# A nanobody against a Parasutterella phage tail protein

The starting design is a 125-residue nanobody (VHH) that sits on a helical surface of a phage tail protein from Parasutterella, mainly through CDR1 and CDR3.

Target: MIEVKIDKKDVEAAINVLNSTKKGAQTAVNRAINRALMRGRTVASKSLRGRYTIKASDIKKATRLRRPGGAETSGQLVFSGPVLTMAHFRIRPSGQDTTGNNRRQVKVEVERTGLKPLKNAFVYNGTVFQRKGATRLPIEPRYGPSVPQMVGNENITEDIQSEMRDTFLRRIDHEAMRLIKGDK

Starting design: QVQLQESGGGLVQAGGSLRLSCTTSGFTFNPRAVSWFRQAPGEEREFVGAIRTEDGDTDYADSVKGRFTISRDNAKNTFYLQMNSLKTEDTAVYYCAASYIRDKNLRPEGKYHYWGQGTQVTVSS

The predicted pose of the binder on its target:
């Protein structure tokens, strides 16, 4: 599990600035947090898919927004989930079994660096399996990285955090500007 | 309303100097980076240089390194681009831009969401 947070010091500073000029500053700050979380989710999906052949739907299933509320004064993106089978990445051949009379070399691409062959592998019902030894059994599903592992491996968390902070502060600038519009 | 306003552009002979100014106003929080970009006619906008506001660290495009210097006047929220040894290739509209982003790489223009209107610099031969 990896969490990417909006800095609580920025949240506190934003509340203090808006409280001097606007009733309901917490509500405005919470909206800015939610906007930043949505931007961070978009950046995460774009960044992961630029480096990995993972499907966008798998990223979405592994990504949660923890919004402000109760004791929590800020927000965060939470990336969680198990290691993924190779079916969640680019495989060849796609859309067909490679068992029985349809044997073919199975190739996979996890990172966008080119397809690589998997020894002793076959596709059955959309799942990539691999034999461990010389015998028919045991067979196991082949696994790639989890979404948290992908996010943590390449400093993608820094990119997400930077974009979330930028979105949050720009939204606060907008809210502050609305409050002083009549003072011009 | 967040505003960046460039000034100091004009016509100058090759080998000459100009100082551009970028005055910032309306930011709720101090921006983390201020940069200069330029765009010559018919070309894409290109990075010139940037300064980090926390520590004054600077980065320059290879084409201007050693000739251009970015500095800041904290008292007026003004940033300067000192351009020396100007060449005809430096002719462009110069833009000031600002960001809250803390990345190591501040060269991509997509990092900046606040932009000035630009000031024309023309270097004659």
């Amino acid at each position: 599990m990896i969490e990417v947070k909006i800095d609580k010091k920025d949240v506190e500073a934003a509340i203090n600035v808006l409280n001097s000029t606007k009733k309901g500053a917490q509500t405005a700050v919470n909206r800015a947090i939610n906007r930043a979380l949505m931007r961070g989710r978009t950046v995460a999906s774009k960044s992961l898919r630029g480096r990995y052949t993972i499907k966008a739907s798998d990223i979405k299933k592994a990504t949660r927004l923890r919004r402000p509320g109760g004791a929590e004064t800020s927000g965060q993106l939470v990336f969680s989930g198990p290691v993924l089978t190779m079916a969640h990445f680019r495989i060849r051949p796609s859309g067909q079994d490679t068992t029985g009379n349809n044997r073919r070399q199975v190739k996979v691409e996890v990172e966008r660096t080119g397809l690589k062959p998997l020894k002793n592998a076959f596709v059955y019902n959309g799942t990539v399996f691999q034999r461990k030894g010389a015998t028919r059994l045991p067979i196991e599903p082949r696994y790639g990285p989890s979404v948290p592992q992908m996010v943590g491996n390449e400093n993608i968390t820094e990119d997400i955090q930077s974009e979330m902070r930028d979105t949050f502060l720009r939204r606060i600038d907008h809210e502050a500007m609305r409050l002083i519009k009549g003072d011009k | 309303q967040v505003q960046l306003q460039e000034s100091g552009g004009g016509l100058v002979q090759a080998g000459g100097s100009l100082r551009l100014s970028c005055t910032t106003s309306g930011f709720t929080f101090n921006p983390r980076a201020v940069s200069w970009f330029r765009q010559a006619p018919g070309e894409e906008r290109e990075f010139v240089g940037a300064i980090r506001t926390e520590d004054g660290d600077t980065d320059y495009a290879d084409s201007v390194k050693g000739r251009f210097t970015i500095s800041r006047d904290n008292a007026k929220n003004t940033f300067y681009l000192q351009m020396n040894s100007l060449k005809t290739e430096d002719t462009a509209v110069y833009y000031c831009a600002a960001s809250y982003i803390r990345d190591k790489n501040l060269r991509p223009e997509g990092k900046y969401h606040y932009w000035g209107q630009g000031t024309q610099v023309t270097v004659s031969s």

Numbering is sequential along each chain and follows no antibody scheme. All structures and effects described here are computed, and none has been confirmed by experiment.

In CDR1, the binder's F29 lies on a hydrophobic patch made of target A13, A14, L169 and I172, while T28 rests against target V17. Binder T28, Y100 and Y114 all hydrogen-bond to target D173, which framework residue V2 also touches. The CDR3 rings of Y100, H113 and Y114 gather around target R170, and binder I101, H113 and D103 reach target D166 or S162. Like charges meet where binder R32 nears target R165 and where binder D103 nears target D159.

Each mutant is made from, and compared with, the best design so far, called the template.

## 1. D103S

D103S, in CDR3, is predicted to weaken binding and is not kept. The aspartate hydrogen-bonds to target S162 while sitting near the negative D159. Serine removes that repulsion, but the mutant cannot be placed reliably on the target. The aspartate's hydrogen bond may be worth more than its charge costs.

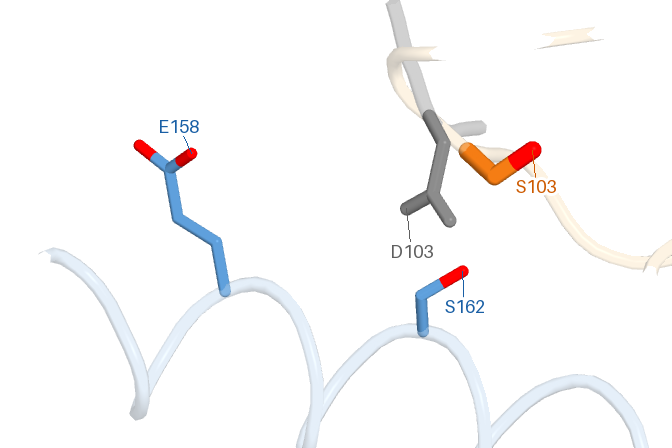
D103S overlaid on the template's pose near target E158 and S162, with the old side chain gray, the new one orange and target residues blue. Only one of the repeated predictions is pictured each time, with dashes for its possible hydrogen bonds; a bond that most other predictions lack is treated as absent in the text.

## 2. F29K

F29K, in CDR1, is predicted to be highly deleterious, so the template stands. Phenylalanine covers target A13, A14, L169 and I172, whereas the lysine mutant has no well-defined binding mode. A nonpolar patch probably offers little to compensate for burying a charge.

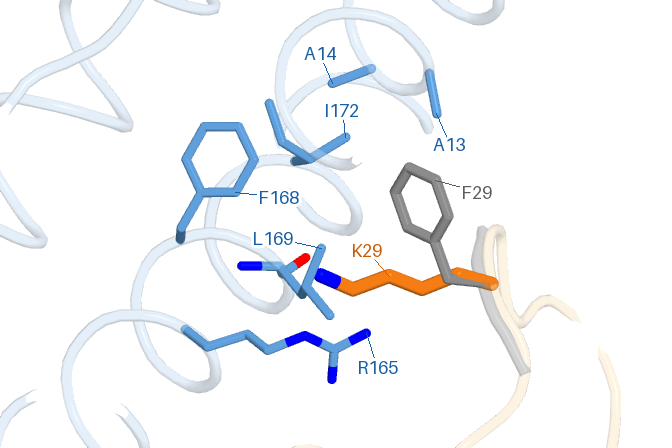
F29K overlaid on the template's pose, with target A13, A14, R165, F168, L169 and I172.

## 3. G110E

The CDR3 mutation G110E is predicted to be very harmful and is dropped. G110 has no consistent contact with the target, and the mutant's placement is uncertain. The contacts do not explain this result.

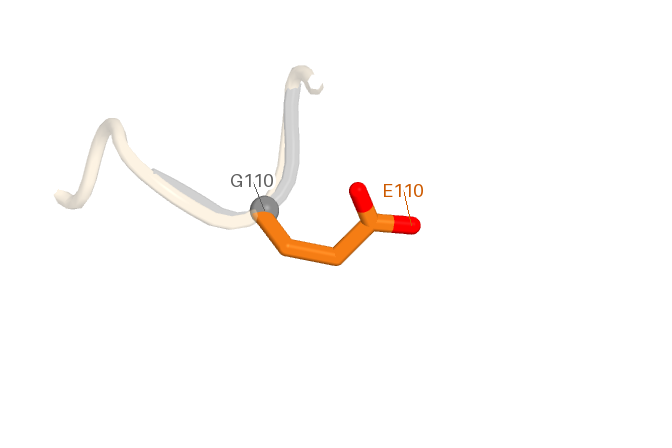
G110E overlaid on the template's pose, with no target residue close enough to draw.

## 4. I101G

I101G, in CDR3, is predicted to strengthen binding greatly, and this mutant becomes the template. Isoleucine presses against target D166, while glycine only grazes S162 and D166. The gains appear elsewhere: binder K104 and K111 form salt bridges with target E154 and D159, respectively, and binder F29 extends its contact to target V17. In exchange, binder T28 loses its packing against target D173, though not its hydrogen bonds, and binder H113 loses its hydrogen bond to target D166. Removing a bulky, branched side chain plausibly lets CDR3 settle more favorably along the helix.

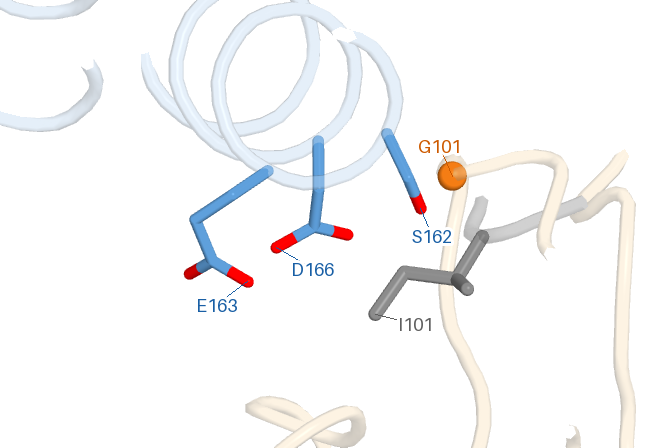
I101G with target S162, E163 and D166.

## 5. R102F

R102F, at the next CDR3 position, is predicted to weaken binding sharply and is set aside. In the template, R102 makes a backbone hydrogen bond with target S162. The mutant docks differently, with F102 against target A13, A14, V17, L169, I172 and D173 and a backbone hydrogen bond to D173. This is largely the patch that binder F29 fills in the template, so the added phenylalanine may compete for it and draw the nanobody into a poorer arrangement.

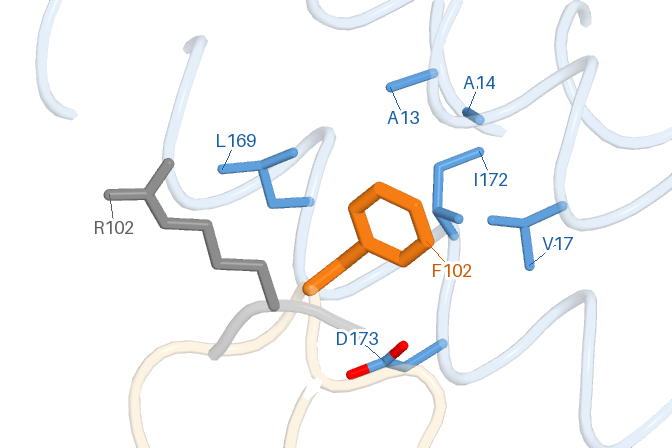
R102F with the template laid onto the mutant's pose, showing target A13, A14, V17, L169, I172 and D173.

## 6. G110E

On the template carrying G101, G110E is predicted to be neutral, and the glycine is retained. Neither residue makes a lasting contact with the target. The same mutation is very harmful in the starting design, which suggests that its effect depends on the rest of CDR3.

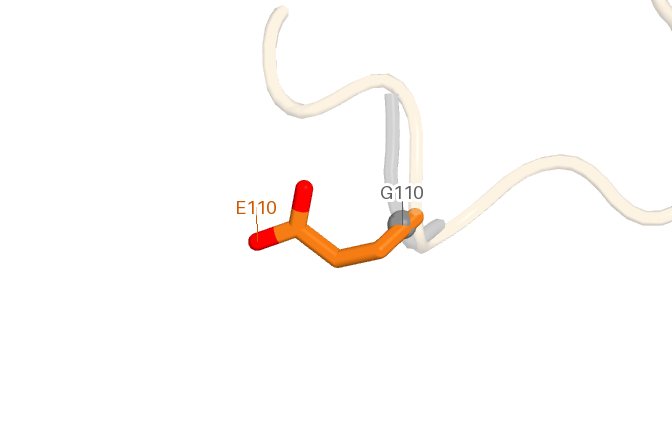
G110E, with no target residue near enough to show.

## 7. F29L

F29L is predicted to be strongly deleterious and is not carried forward. The binder's phenylalanine now spans target A13, A14, V17, L169 and I172, and with leucine no dependable pose emerges. Since both leucine and lysine fare badly, the patch seems to need the breadth and flat shape of the ring as well as its hydrophobicity.

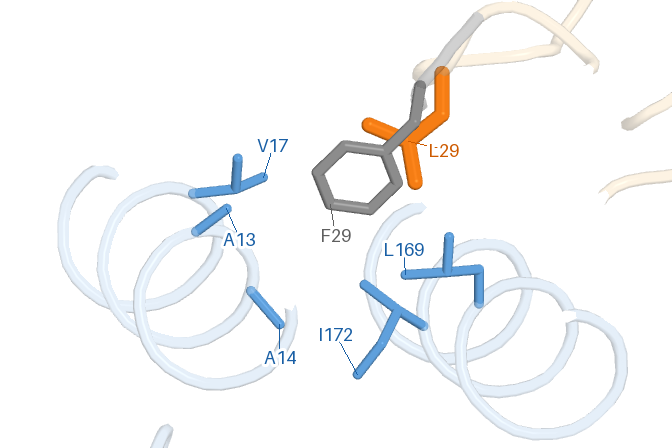
F29L overlaid on the template's pose, with target A13, A14, V17, L169 and I172.

## 8. G26N

For G26N, in CDR1, the prediction is much weaker binding, and the template is unchanged. G26 only brushes target D173, and the mutant's position is unresolved, so the contacts explain little. Glycine may allow a backbone shape that positions the binder's T28 and F29.

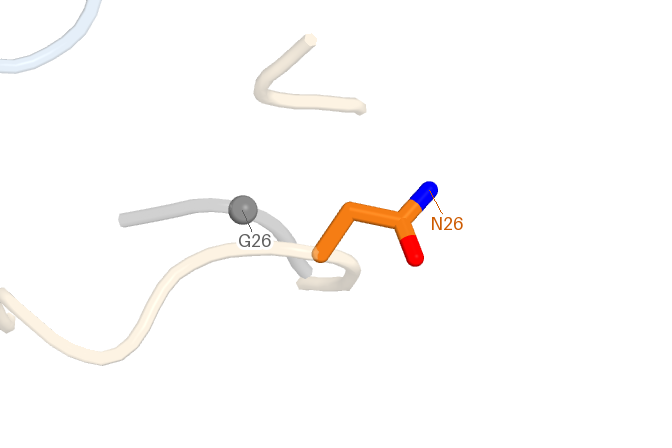
G26N overlaid on the template's pose, with no target residue within drawing range.

## 9. F27N

F27N, also in CDR1, is predicted to be very harmful and is discarded. F27 makes only glancing contact with target D173, yet the mutant lacks a convincing pose. An aromatic residue here often supports CDR1 from within an antibody domain, and a small polar side chain might not do that job.

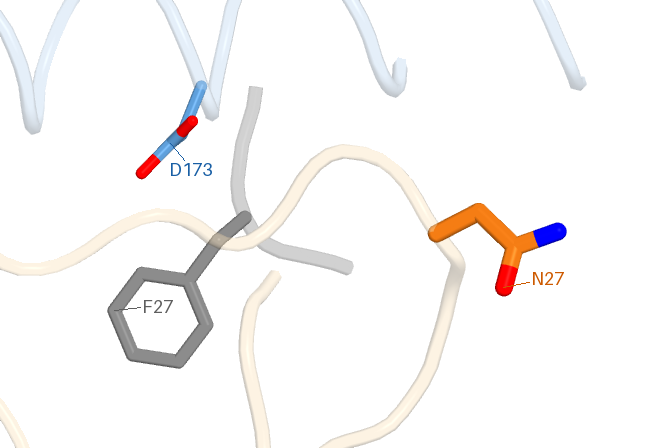
F27N overlaid on the template's pose, with target D173.

## 10. T28H

T28H is predicted to weaken binding greatly, so threonine stays. Binder T28 lies against target V17 and hydrogen-bonds to target D173 through both backbone and side chain. The mutant cannot be placed with confidence. A larger imidazole ring probably cannot reproduce the short reach of the threonine hydroxyl in that space.

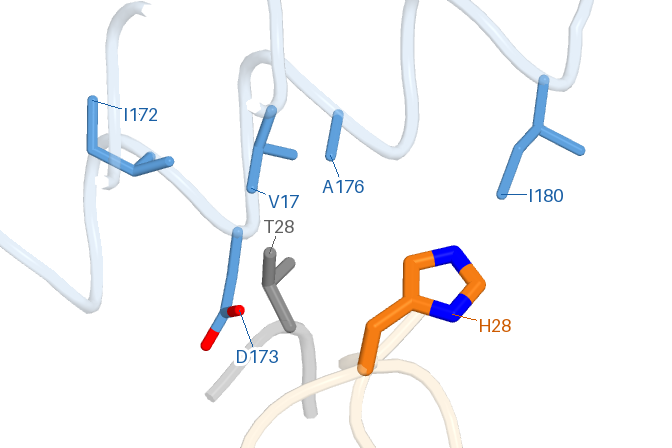
T28H overlaid on the template's pose, with target V17, I172, D173, A176 and I180.

## 11. Y100F

Y100F, in CDR3, is predicted to be highly deleterious and is not kept. The tyrosine lies across target D166, L169, R170 and D173, makes backbone hydrogen bonds with R165 and D166, and bonds to D173 through its hydroxyl. Phenylalanine lacks only that hydroxyl, yet gives no reliable pose. This points to the hydrogen bond with D173 as a key part of the interface.

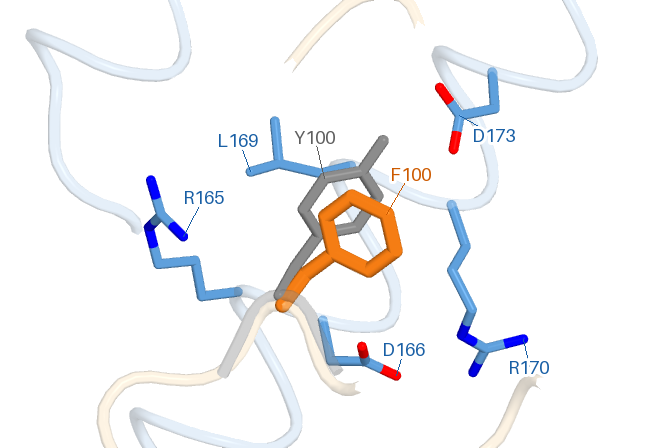
Y100F overlaid on the template's pose, with target R165, D166, L169, R170 and D173.

## 12. S99P

A large loss of binding is predicted for S99P, and the template holds. This CDR3 serine hydrogen-bonds to target D166, while the proline mutant has no clear docking position. Proline removes the hydroxyl and the backbone NH and constrains the chain beside binder Y100, and any of these changes could be responsible.

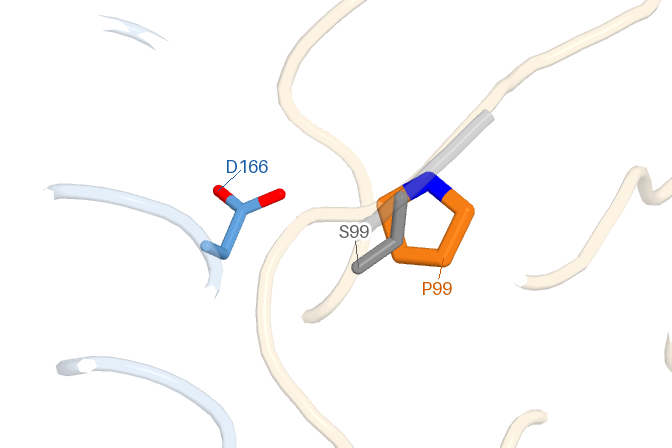
S99P overlaid on the template's pose, with target D166.

## 13. G101A

G101A is predicted to be harmful, so glycine remains. Alanine sits against target S162, which glycine hardly reaches, and binder T28 regains its packing with target D173. However, binder R102 loses its backbone hydrogen bond to S162, and binder K104 loses its salt bridge to target E154. With glycine outperforming both alanine and isoleucine, the loop appears to need either the space or the backbone freedom that glycine provides.

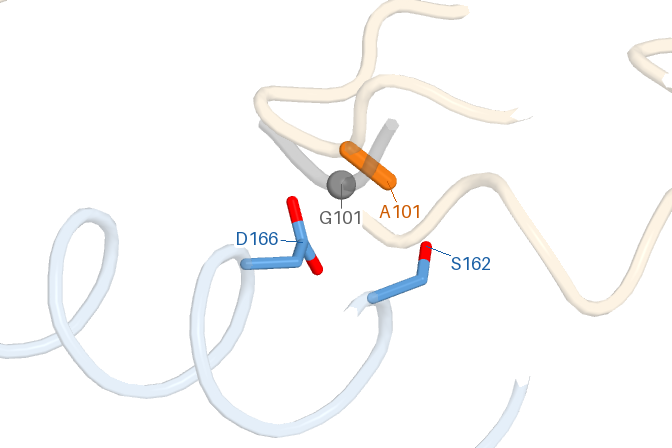
G101A with target S162 and D166.

## 14. R32Y

R32Y, in CDR1, is predicted to be beneficial, and the mutant becomes the template. The arginine lies against target R165, bringing two positive charges together, whereas tyrosine only skims that residue. Relief of this repulsion is the likely benefit, and it comes despite the loss of the salt bridge between binder K104 and target E154.

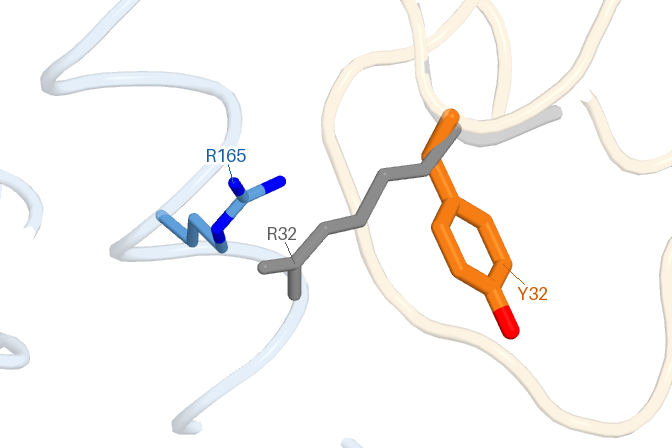
R32Y with target R165.

## 15. D57S

D57S, in CDR2, is predicted to be harmless but offers no gain, so it is not adopted. Neither aspartate nor serine engages the target consistently. The salt bridge from binder K104 to target E154 returns, which suggests that this pair counts for little by itself.

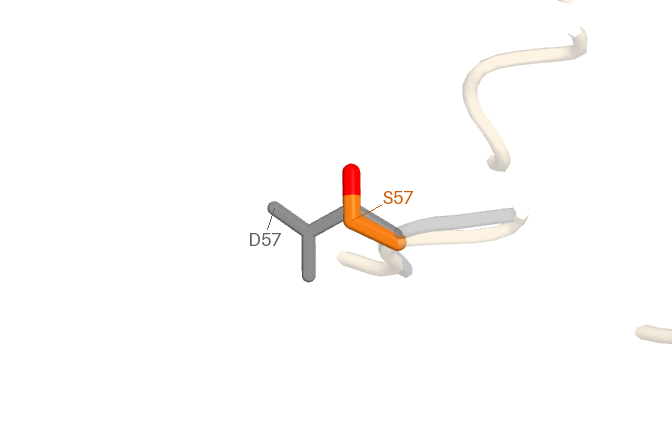
D57S, with no target residue close enough to draw.

## The final design

The best design is I101G/R32Y, which has a confidently modelled interface and is predicted to bind far better than the start.

Final design: QVQLQESGGGLVQAGGSLRLSCTTSGFTFNPYAVSWFRQAPGEEREFVGAIRTEDGDTDYADSVKGRFTISRDNAKNTFYLQMNSLKTEDTAVYYCAASYGRDKNLRPEGKYHYWGQGTQVTVSS

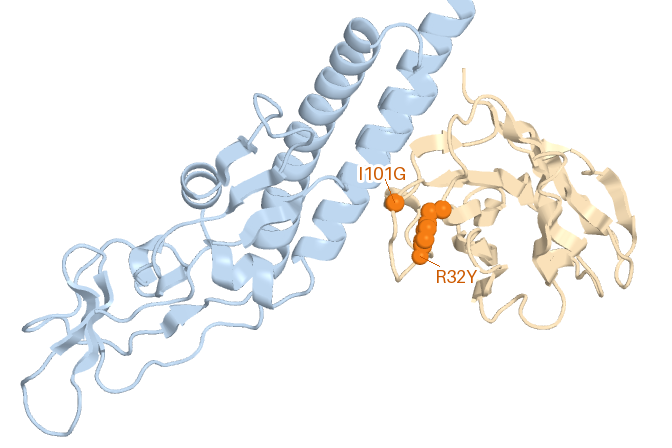
The whole final complex, with the target pale blue, the binder pale orange and the I101G/R32Y positions as orange spheres.

## What this target wants from a binder

The predictions favor a hydrophobic anchor next to a cluster of hydroxyl groups. Binder position 29 calls for phenylalanine over target A13, A14, V17, L169 and I172. Threonine at 28 and tyrosine at 100 supply hydrogen bonds to target D173, as does binder Y114, which is untested by mutation.

Along CDR3, the predictions favor serine at 99, glycine at 101 and aspartate at 103. In the final model, binder R102 and D103 hydrogen-bond to target S162, and binder K104, K111 and H113 meet the acidic target residues E158, D159 and E163, respectively, although no mutant isolates those last pairs. At binder position 32, facing target R165, uncharged tyrosine is preferred to arginine.

The predictions argue against adding a side chain at binder position 101, putting proline at 99 or phenylalanine at 102, and making even the conservative swaps F29L and Y100F. They also favor keeping binder G26 and F27, which seem to matter far more than their light contact with the target suggests.